# Walking through a minibinder interface with a HicB-like antitoxin

The starting design is a helical minibinder of 93 residues. It rests against a HicB-like antitoxin domain-containing protein from Chloroflexota, and the target sequence shown may be just one domain of that protein.

Target: MDFAKILQSKLEADGSMRHILLYTDEDGAWCASVPSLPGCHSQGATREETLVNIKEAIALYVEALKEDGVPVPDEPEIMVLEQV

Starting binder: SREEEEAFQGVSILMKVMMKQLELNLFKNPSDAAFDDLARYASQVVKHPEEARRLVERLRELKRAYKRGELTAEELKERAREALEALEELLRQ

Predicted starting complex, target first:
């Protein structure tokens, strides 16, 4: 993964702010990941469509956790990307 | 140990959530990261990790075939459900 092409952002979903990573894959499709919610991803043709999709994905992910009685992970105040 | 059992249970729950999310987003061209995460988490908790990885790869290939127009939506839905059910069965062992 090329960190030079990863955008960090925060968006409101599930009643709280979440850090998200935005990037493009090799086909130019936009992808988003939510580091605090393992396995929560979305994709779209544009950056804007992808932001809408990841917001929906977060809501569904959190709803599924609540249905199973699992605590929703907290969002760290600070998140840093580093190359190792 | 108790620590290992708690971690195992946590990963198992997240695997189930990932499967539900993947199924709900199946027609929205899920990213490779979604399949990679599912394979990684499943491999940590199922008795037969190589079989779990094969099932996740089958899901990825079904999504790709649909994207290429080689499957109808009904075929994708049916075959993906079959693979997800098999993956759920592995988790229950």

All structures here are modeled, so read every effect on binding as a prediction and not a measurement.

The binder's first helix lies along a target helix. I13 touches target V70, V17 sits against target Y61 and A64, and L24 meets target L60, while Q21 hydrogen-bonds to the backbone of target A57. In the following loop, K28 forms a salt bridge with target E56, and the backbone of S31 bonds to target Q43. The second helix covers target P38, G39 and H41, where a loop runs into a strand.

Each mutant is built on and compared with the baseline, meaning the best design so far. Residues belong to the binder unless marked as the target's.

## 1. V17->L and D37->N

V17 nestles against target Y61 and A64, while D37 hydrogen-bonds to target H41 and the backbone of target G39. Predicted affinity after these substitutions turns out far lower, so the baseline stays.

The mutant has no reliable placement on the target. Leucine may be too long for valine's space, and asparagine removes a charge, but their effects cannot be separated.

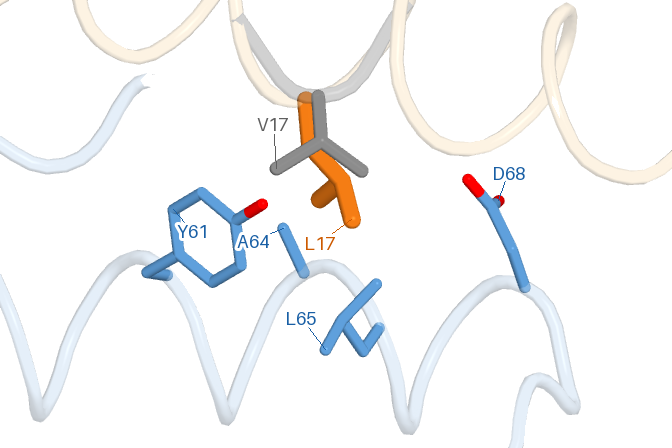
V17->L laid onto the earlier pose, with the old side chain gray, the new one orange, and target Y61, A64, L65 and D68 blue. In every panel, a dashed line is a polar contact in that particular model; a bond that most other predictions lack is treated as absent in the text.

## 2. A33->I and Y41->L

Both positions lie in the second helix, where A33 touches target H41 and Y41 rests on target P38. The predicted call is reduced binding, and neither substitution is kept.

No dependable pose emerges. Branched isoleucine might crowd the histidine, or leucine might be a poor replacement for an aromatic ring against proline.

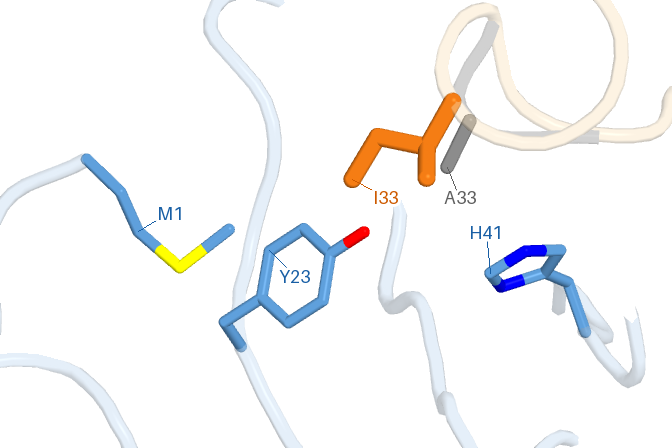
A33->I laid onto the earlier pose, with target M1, Y23 and H41.

## 3. A86->G

A86 sits in the fourth helix and makes no lasting contact with the target. Calculations indicate that glycine here disfavors complex formation, so alanine stays.

The mutant's position is uncertain, and contacts do not explain the loss. Glycine's flexibility tends to destabilize helices, so the cost may lie in the binder's own fold.

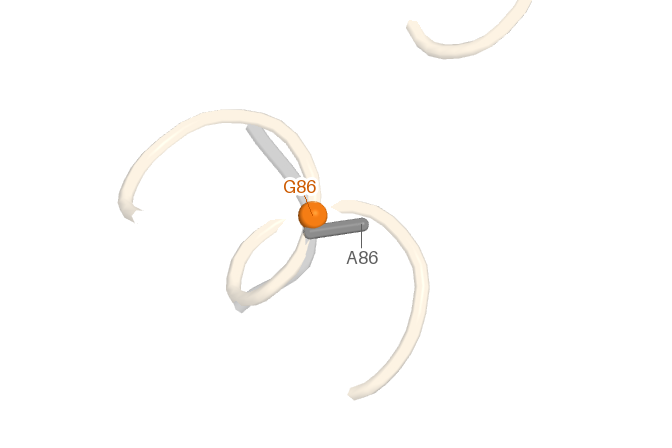
A86->G laid onto the earlier pose, with no target residue near enough to draw.

## 4. Q21->Y and R79->E

Q21 bonds to the backbone of target A57 and leans on target Y61, while R79, in the fourth helix, has no regular target partner. The expectation from the models is stronger binding, and both substitutions enter the baseline.

Y21 lies against target A57 and L60 and hydrogen-bonds to the backbone of target H41. The binder shifts: I13 trades target V70 for target Y61 and A64, and S12 bonds to target D68. Meanwhile V17 leaves target A64, and M18 leaves target G39. Tyrosine's broad ring plausibly suits this nonpolar patch, although a contribution from E79 cannot be excluded.

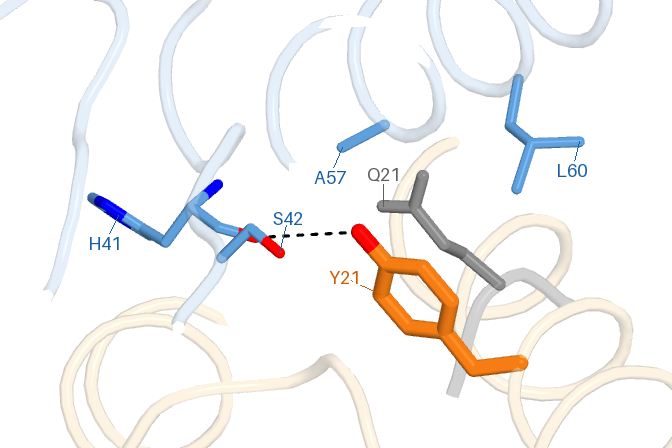
Q21->Y with the old binder laid onto the new pose, showing target H41, S42, A57 and L60.

## 5. V17->R

In the shifted pose, V17 still touches target Y61. Arginine at this binder position is predicted to weaken binding greatly, and valine is retained.

No trustworthy complex results. A long, charged side chain probably fits badly against this nonpolar surface. Together with the earlier leucine mutant, this suggests that position 17 has little spare room.

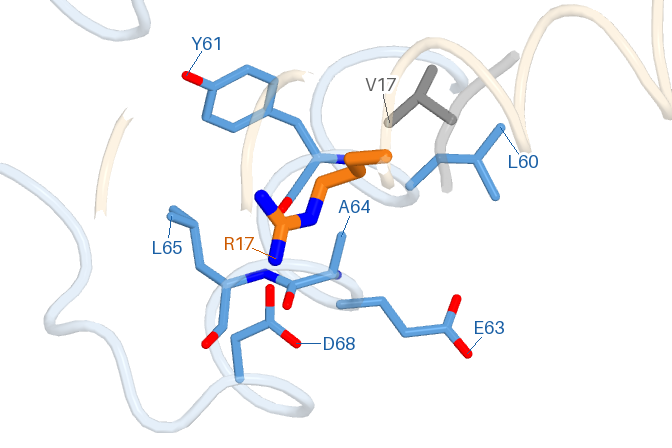
V17->R laid onto the earlier pose, with target L60, Y61, E63, A64, L65 and D68.

## 6. L24->F and N25->L

L24 ends the first helix and N25 begins the loop, each only grazing target E56. In this screen, the pair is predicted to weaken binding sharply and is dropped.

The models settle on no clear pose, and such light contacts hardly explain the loss. Phenylalanine may be too bulky, or the turn may need a backbone shape that asparagine adopts more readily than leucine.

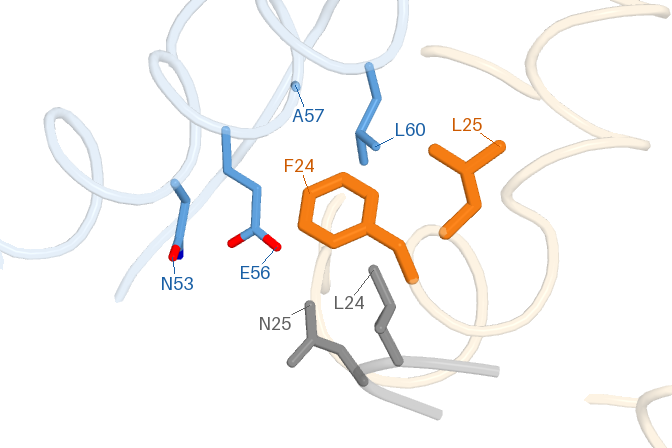
L24->F and N25->L beside target N53, E56, A57 and L60.

## 7. K20->R and Y41->M

K20 lies across target L60 and forms salt bridges with target E63 and E67, while Y41 covers target P38. Computed affinity comes out much lower, leaving the baseline unchanged.

The new contacts cannot be read with confidence. Arginine preserves the positive charge, so any cost there probably comes from its larger, flatter tip. Losing the ring at position 41, as mutant 2 also does, could equally matter.

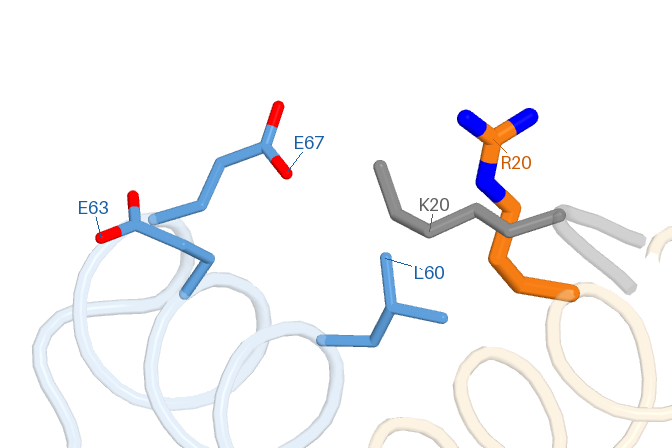
K20->R beside target L60, E63 and E67.

## 8. S31->N and A34->N

S31 brushes target C31, H41, S42 and Q43, and A34 sits against target H41. The prediction is strongly reduced binding, so both original residues stay.

This mutant also lacks a convincing pose. Both substitutions enlarge small residues facing the target's strands, which makes crowding plausible at either site.

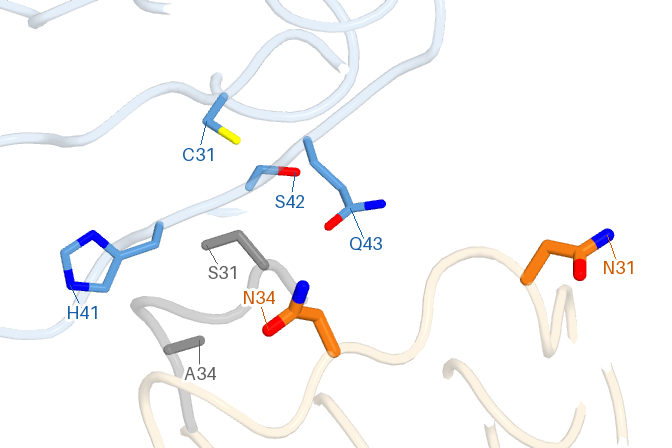
S31->N and A34->N laid onto the earlier pose, with target C31, H41, S42 and Q43.

## 9. S43->T

S43, in the second helix, has no persistent contact with the target. Calculations indicate that threonine strongly favors complex formation, and this mutant becomes the baseline.

T43 has no steady partner either, but the interface adjusts. K20 now lies against target E63 and A64, and L26 against target E56. The hydrogen bonds from Y21 to target H41 and from N29 to target E56 disappear, as does a salt bridge from K28 to target E49. The benefit seems indirect, perhaps because the extra methyl group changes packing within the binder.

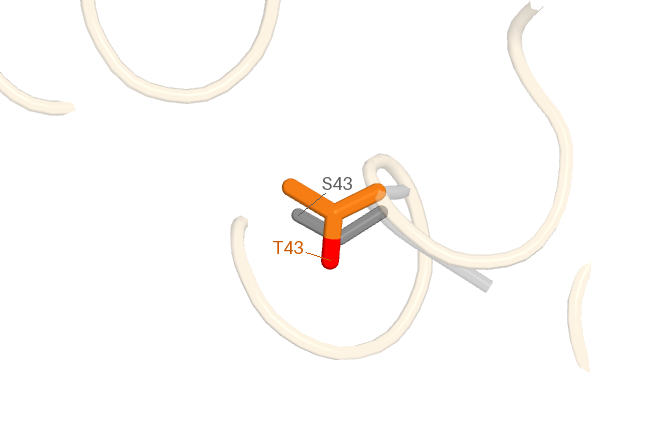
S43->T, with no target residue near enough to draw.

## 10. L24->K and D37->A

L24 now rests on target L60, and D37 hydrogen-bonds to target G39 and H41. The best guess from the models is that binding stays about the same, and the baseline is kept.

K24 still reaches target L60, presumably through its hydrocarbon stem. A37 loses the hydrogen bonds and only skims target G39, while L14 gains contact with target Y61. The aspartate's bonds therefore look dispensable, or at least possible to offset. That casts more suspicion on V17->L in mutant 1.

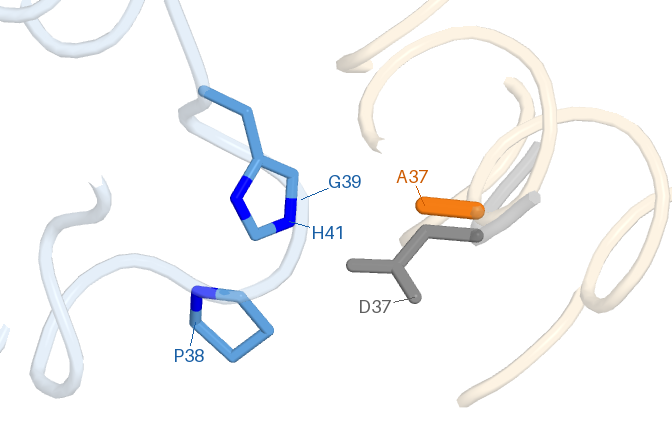
D37->A beside target P38, G39 and H41.

## 11. L26->N

The loop residue L26 leans on target E56. Asparagine here is predicted to weaken binding severely, so leucine stays.

N26 makes no sustained target contact, and S31 loses its packing against target S42. Y21 regains target A57 and its bond to the backbone of target H41, apparently without making up the difference. Leucine probably steadies the loop against the glutamate's carbon stem, a job that suits a polar amide poorly.

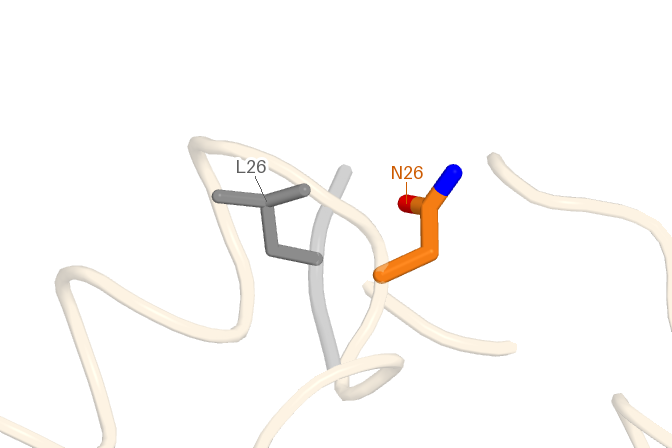
L26->N with the old binder laid onto the new pose and no target residue near enough to draw.

## 12. P30->L and A34->E

P30 lightly touches target H41, S42 and Q43, while A34 sits on target H41. The screen predicts weaker binding, and the pair is set aside.

L30 just reaches target Q43. E34 keeps contact with target H41 and bonds to its backbone. Y21 gains target A57 and the N29 backbone bonds to target S42, but V17 loses target L60 and S31 loses target S42. The new hydrogen bonds may not repay the loss of proline's rigidity or the cost of partly burying a charge.

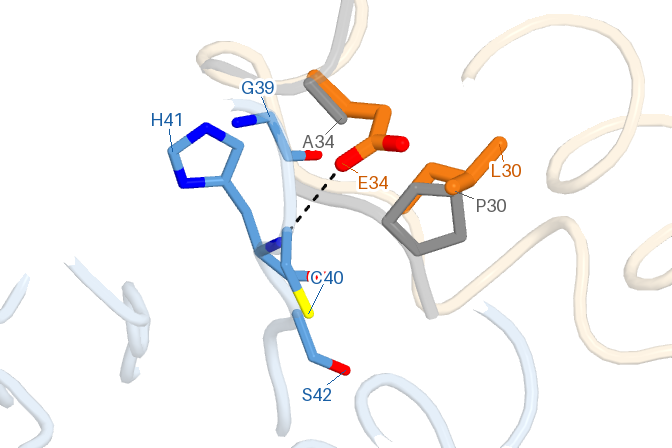
A34->E and P30->L beside target G39, C40, H41 and S42.

## 13. G10->L and K28->D

G10, in the first helix, has no regular target partner, and K28 only grazes target Q43. The expected effect is stronger binding, and both substitutions join the baseline.

L10 reaches target P38, while D28 remains at the fringe of target Q43. L14 gains target Y61, and N29 bonds to target S42 and the backbone of target N53, although S12 releases target D68. Leucine plausibly adds nonpolar contact and firms up the helix, while aspartate may reshape the loop. Neither is tested alone.

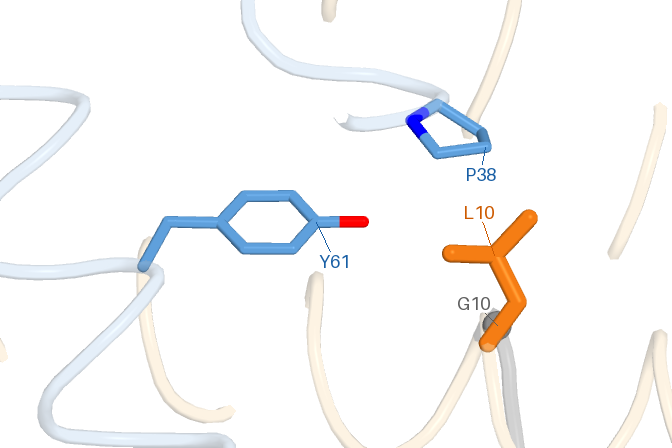
G10->L beside target P38 and Y61.

## 14. S31->E

S31 fits against target H41 and S42, making a backbone-to-backbone hydrogen bond with the histidine. Predicted affinity with glutamate turns out far lower, so serine stays.

E31 spreads across target C31, H41, S42 and Q43, but the backbone bond is gone and L14 loses target Y61. The larger side chain probably holds the two backbones apart, even while touching more of the target.

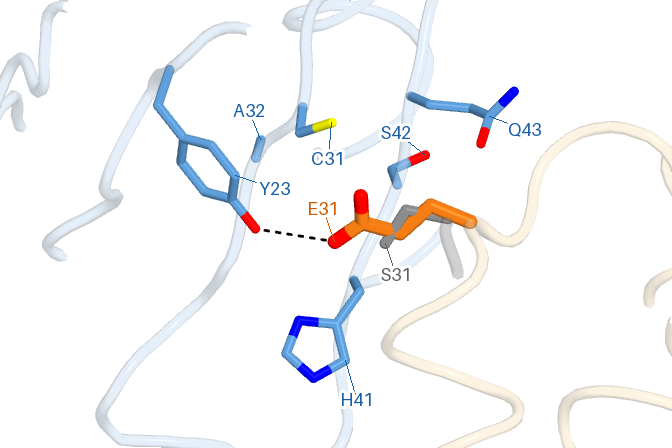
S31->E beside target Y23, C31, A32, H41, S42 and Q43.

## 15. S31->Q

The same serine, with its backbone bond to target H41, now becomes glutamine. The predicted call is greatly reduced binding, and the baseline holds.

Q31 covers the same residues as glutamate and bonds to target Y23, yet it too loses the backbone bond. L14 leaves target Y61, L26 leaves target E56, and N29 switches from target S42 to target E56. Because glutamine is neutral, size is a likelier shared cause than charge.

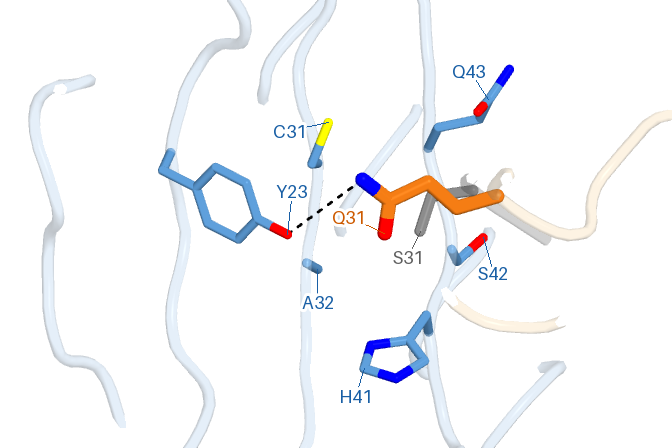
S31->Q beside target Y23, C31, A32, H41, S42 and Q43.

## 16. K20->V and K63->L

K20 lies over target L60, E63 and A64 and pairs its charge with target E63 and E67. K63, in the third helix, hydrogen-bonds to target Q43. Calculations indicate that these substitutions strongly disfavor the complex, and neither is kept.

V20 retains only target L60, and L63 has no lasting partner. L24 also loses target L60, and S31 loses both its bond and its packing with target H41. Lysine's reach and charge appear useful at one or both sites.

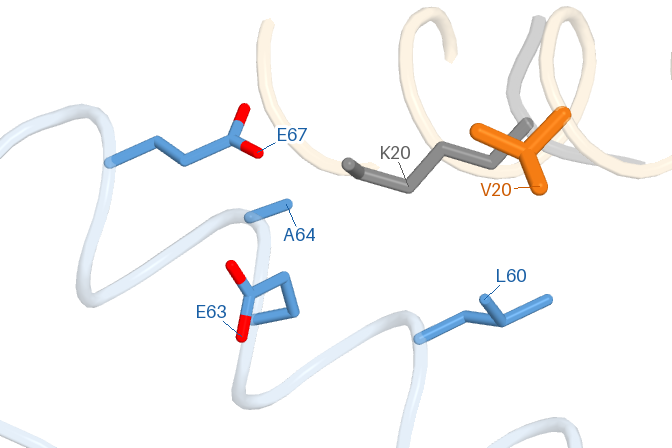
K20->V beside target L60, E63, A64 and E67.

## 17. K16->N and S31->P

K16 touches target A64 and forms salt bridges with target E67 and D68, while S31 bonds to the backbone of target H41. The models suggest much weaker binding, so the baseline stands.

N16 keeps target A64 but exchanges the salt bridges for a hydrogen bond to target E67. P31 sits against target H41, S42 and Q43 without the backbone bond. N29 loses its bonds to the backbones of target Q43 and N53, and L14 loses target Y61. New bonds from S12 to target D68 and from D28 to target Q43 seem insufficient. Both the lost charge and proline's constrained backbone, which lacks an amide hydrogen, could contribute.

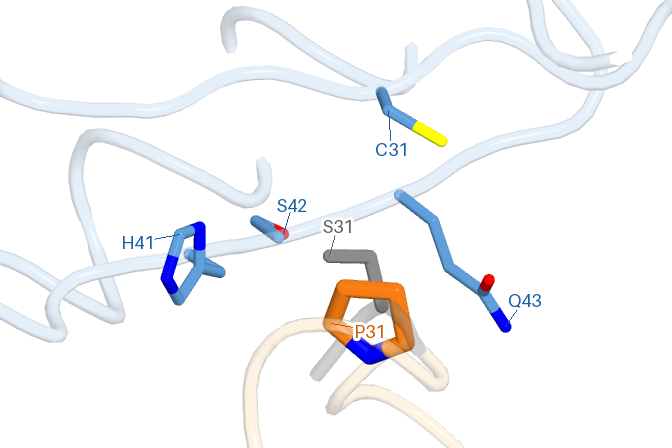
S31->P beside target C31, H41, S42 and Q43.

## 18. L14->R and K63->R

L14 sits against target G39 and Y61, and K63 bonds to target Q43. In the screen, these arginines are predicted to weaken binding greatly, and both are rejected.

The mutant cannot be placed reliably. Putting a charge into leucine's nonpolar site seems the likelier problem, since position 63 stays positive, but the pair does not establish this.

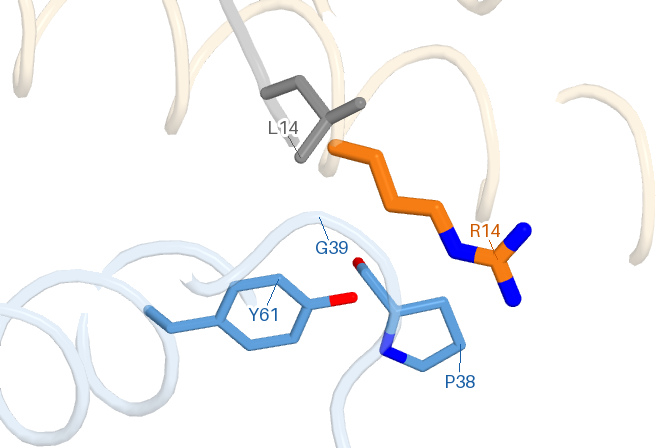
L14->R beside target P38, G39 and Y61.

## The final design

The best design overall is mutant 13, which carries G10->L, Q21->Y, K28->D, S43->T and R79->E. It is predicted to bind far better than the start, and its interface is modeled with confidence.

Final binder: SREEEEAFQLVSILMKVMMKYLELNLFDNPSDAAFDDLARYATQVVKHPEEARRLVERLRELKRAYKRGELTAEELKEEAREALEALEELLRQ

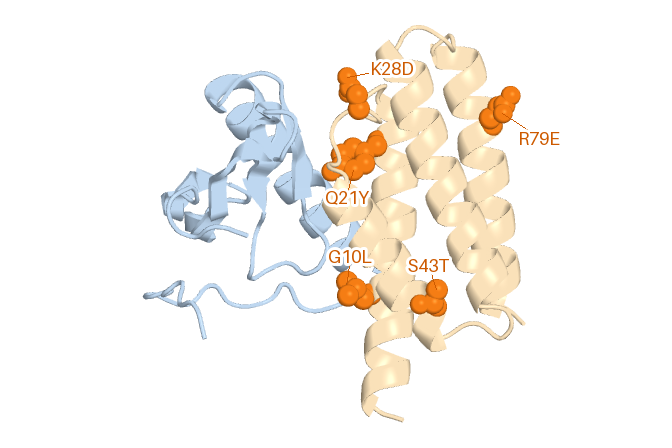
The whole final complex, with the target pale blue, the binder pale orange, and side chains that differ from the start as orange spheres.

## What this target wants from a binder

The predictions favor a first helix with a largely nonpolar face. I13, L14, V17 and Y21 together cover target A57, L60, Y61, A64 and L65, while L10 extends that face to target P38. Position 17 appears to need a compact hydrophobic residue, whereas position 21 accommodates an aromatic ring. Along the edge, long, positive K16 and K20 complement target E63, E67 and D68.

In the loop, the models favor leucine at 26 against target E56 and a small serine at 31. N29 and S31 pair their backbones with target Q43 and H41, respectively. Nearby, small A33 and A34 fit against target H41, and K63 bonds to target Q43. Threonine at 43 helps without steady target contact, while positions 24 and 37 tolerate at least one joint change.

The predictions argue against arginine on the nonpolar face, asparagine at 26, larger residues at 31 and glycine at 86. Removing the lysine charges at 16, 20 or 63 also looks risky, though that evidence comes only from paired substitutions.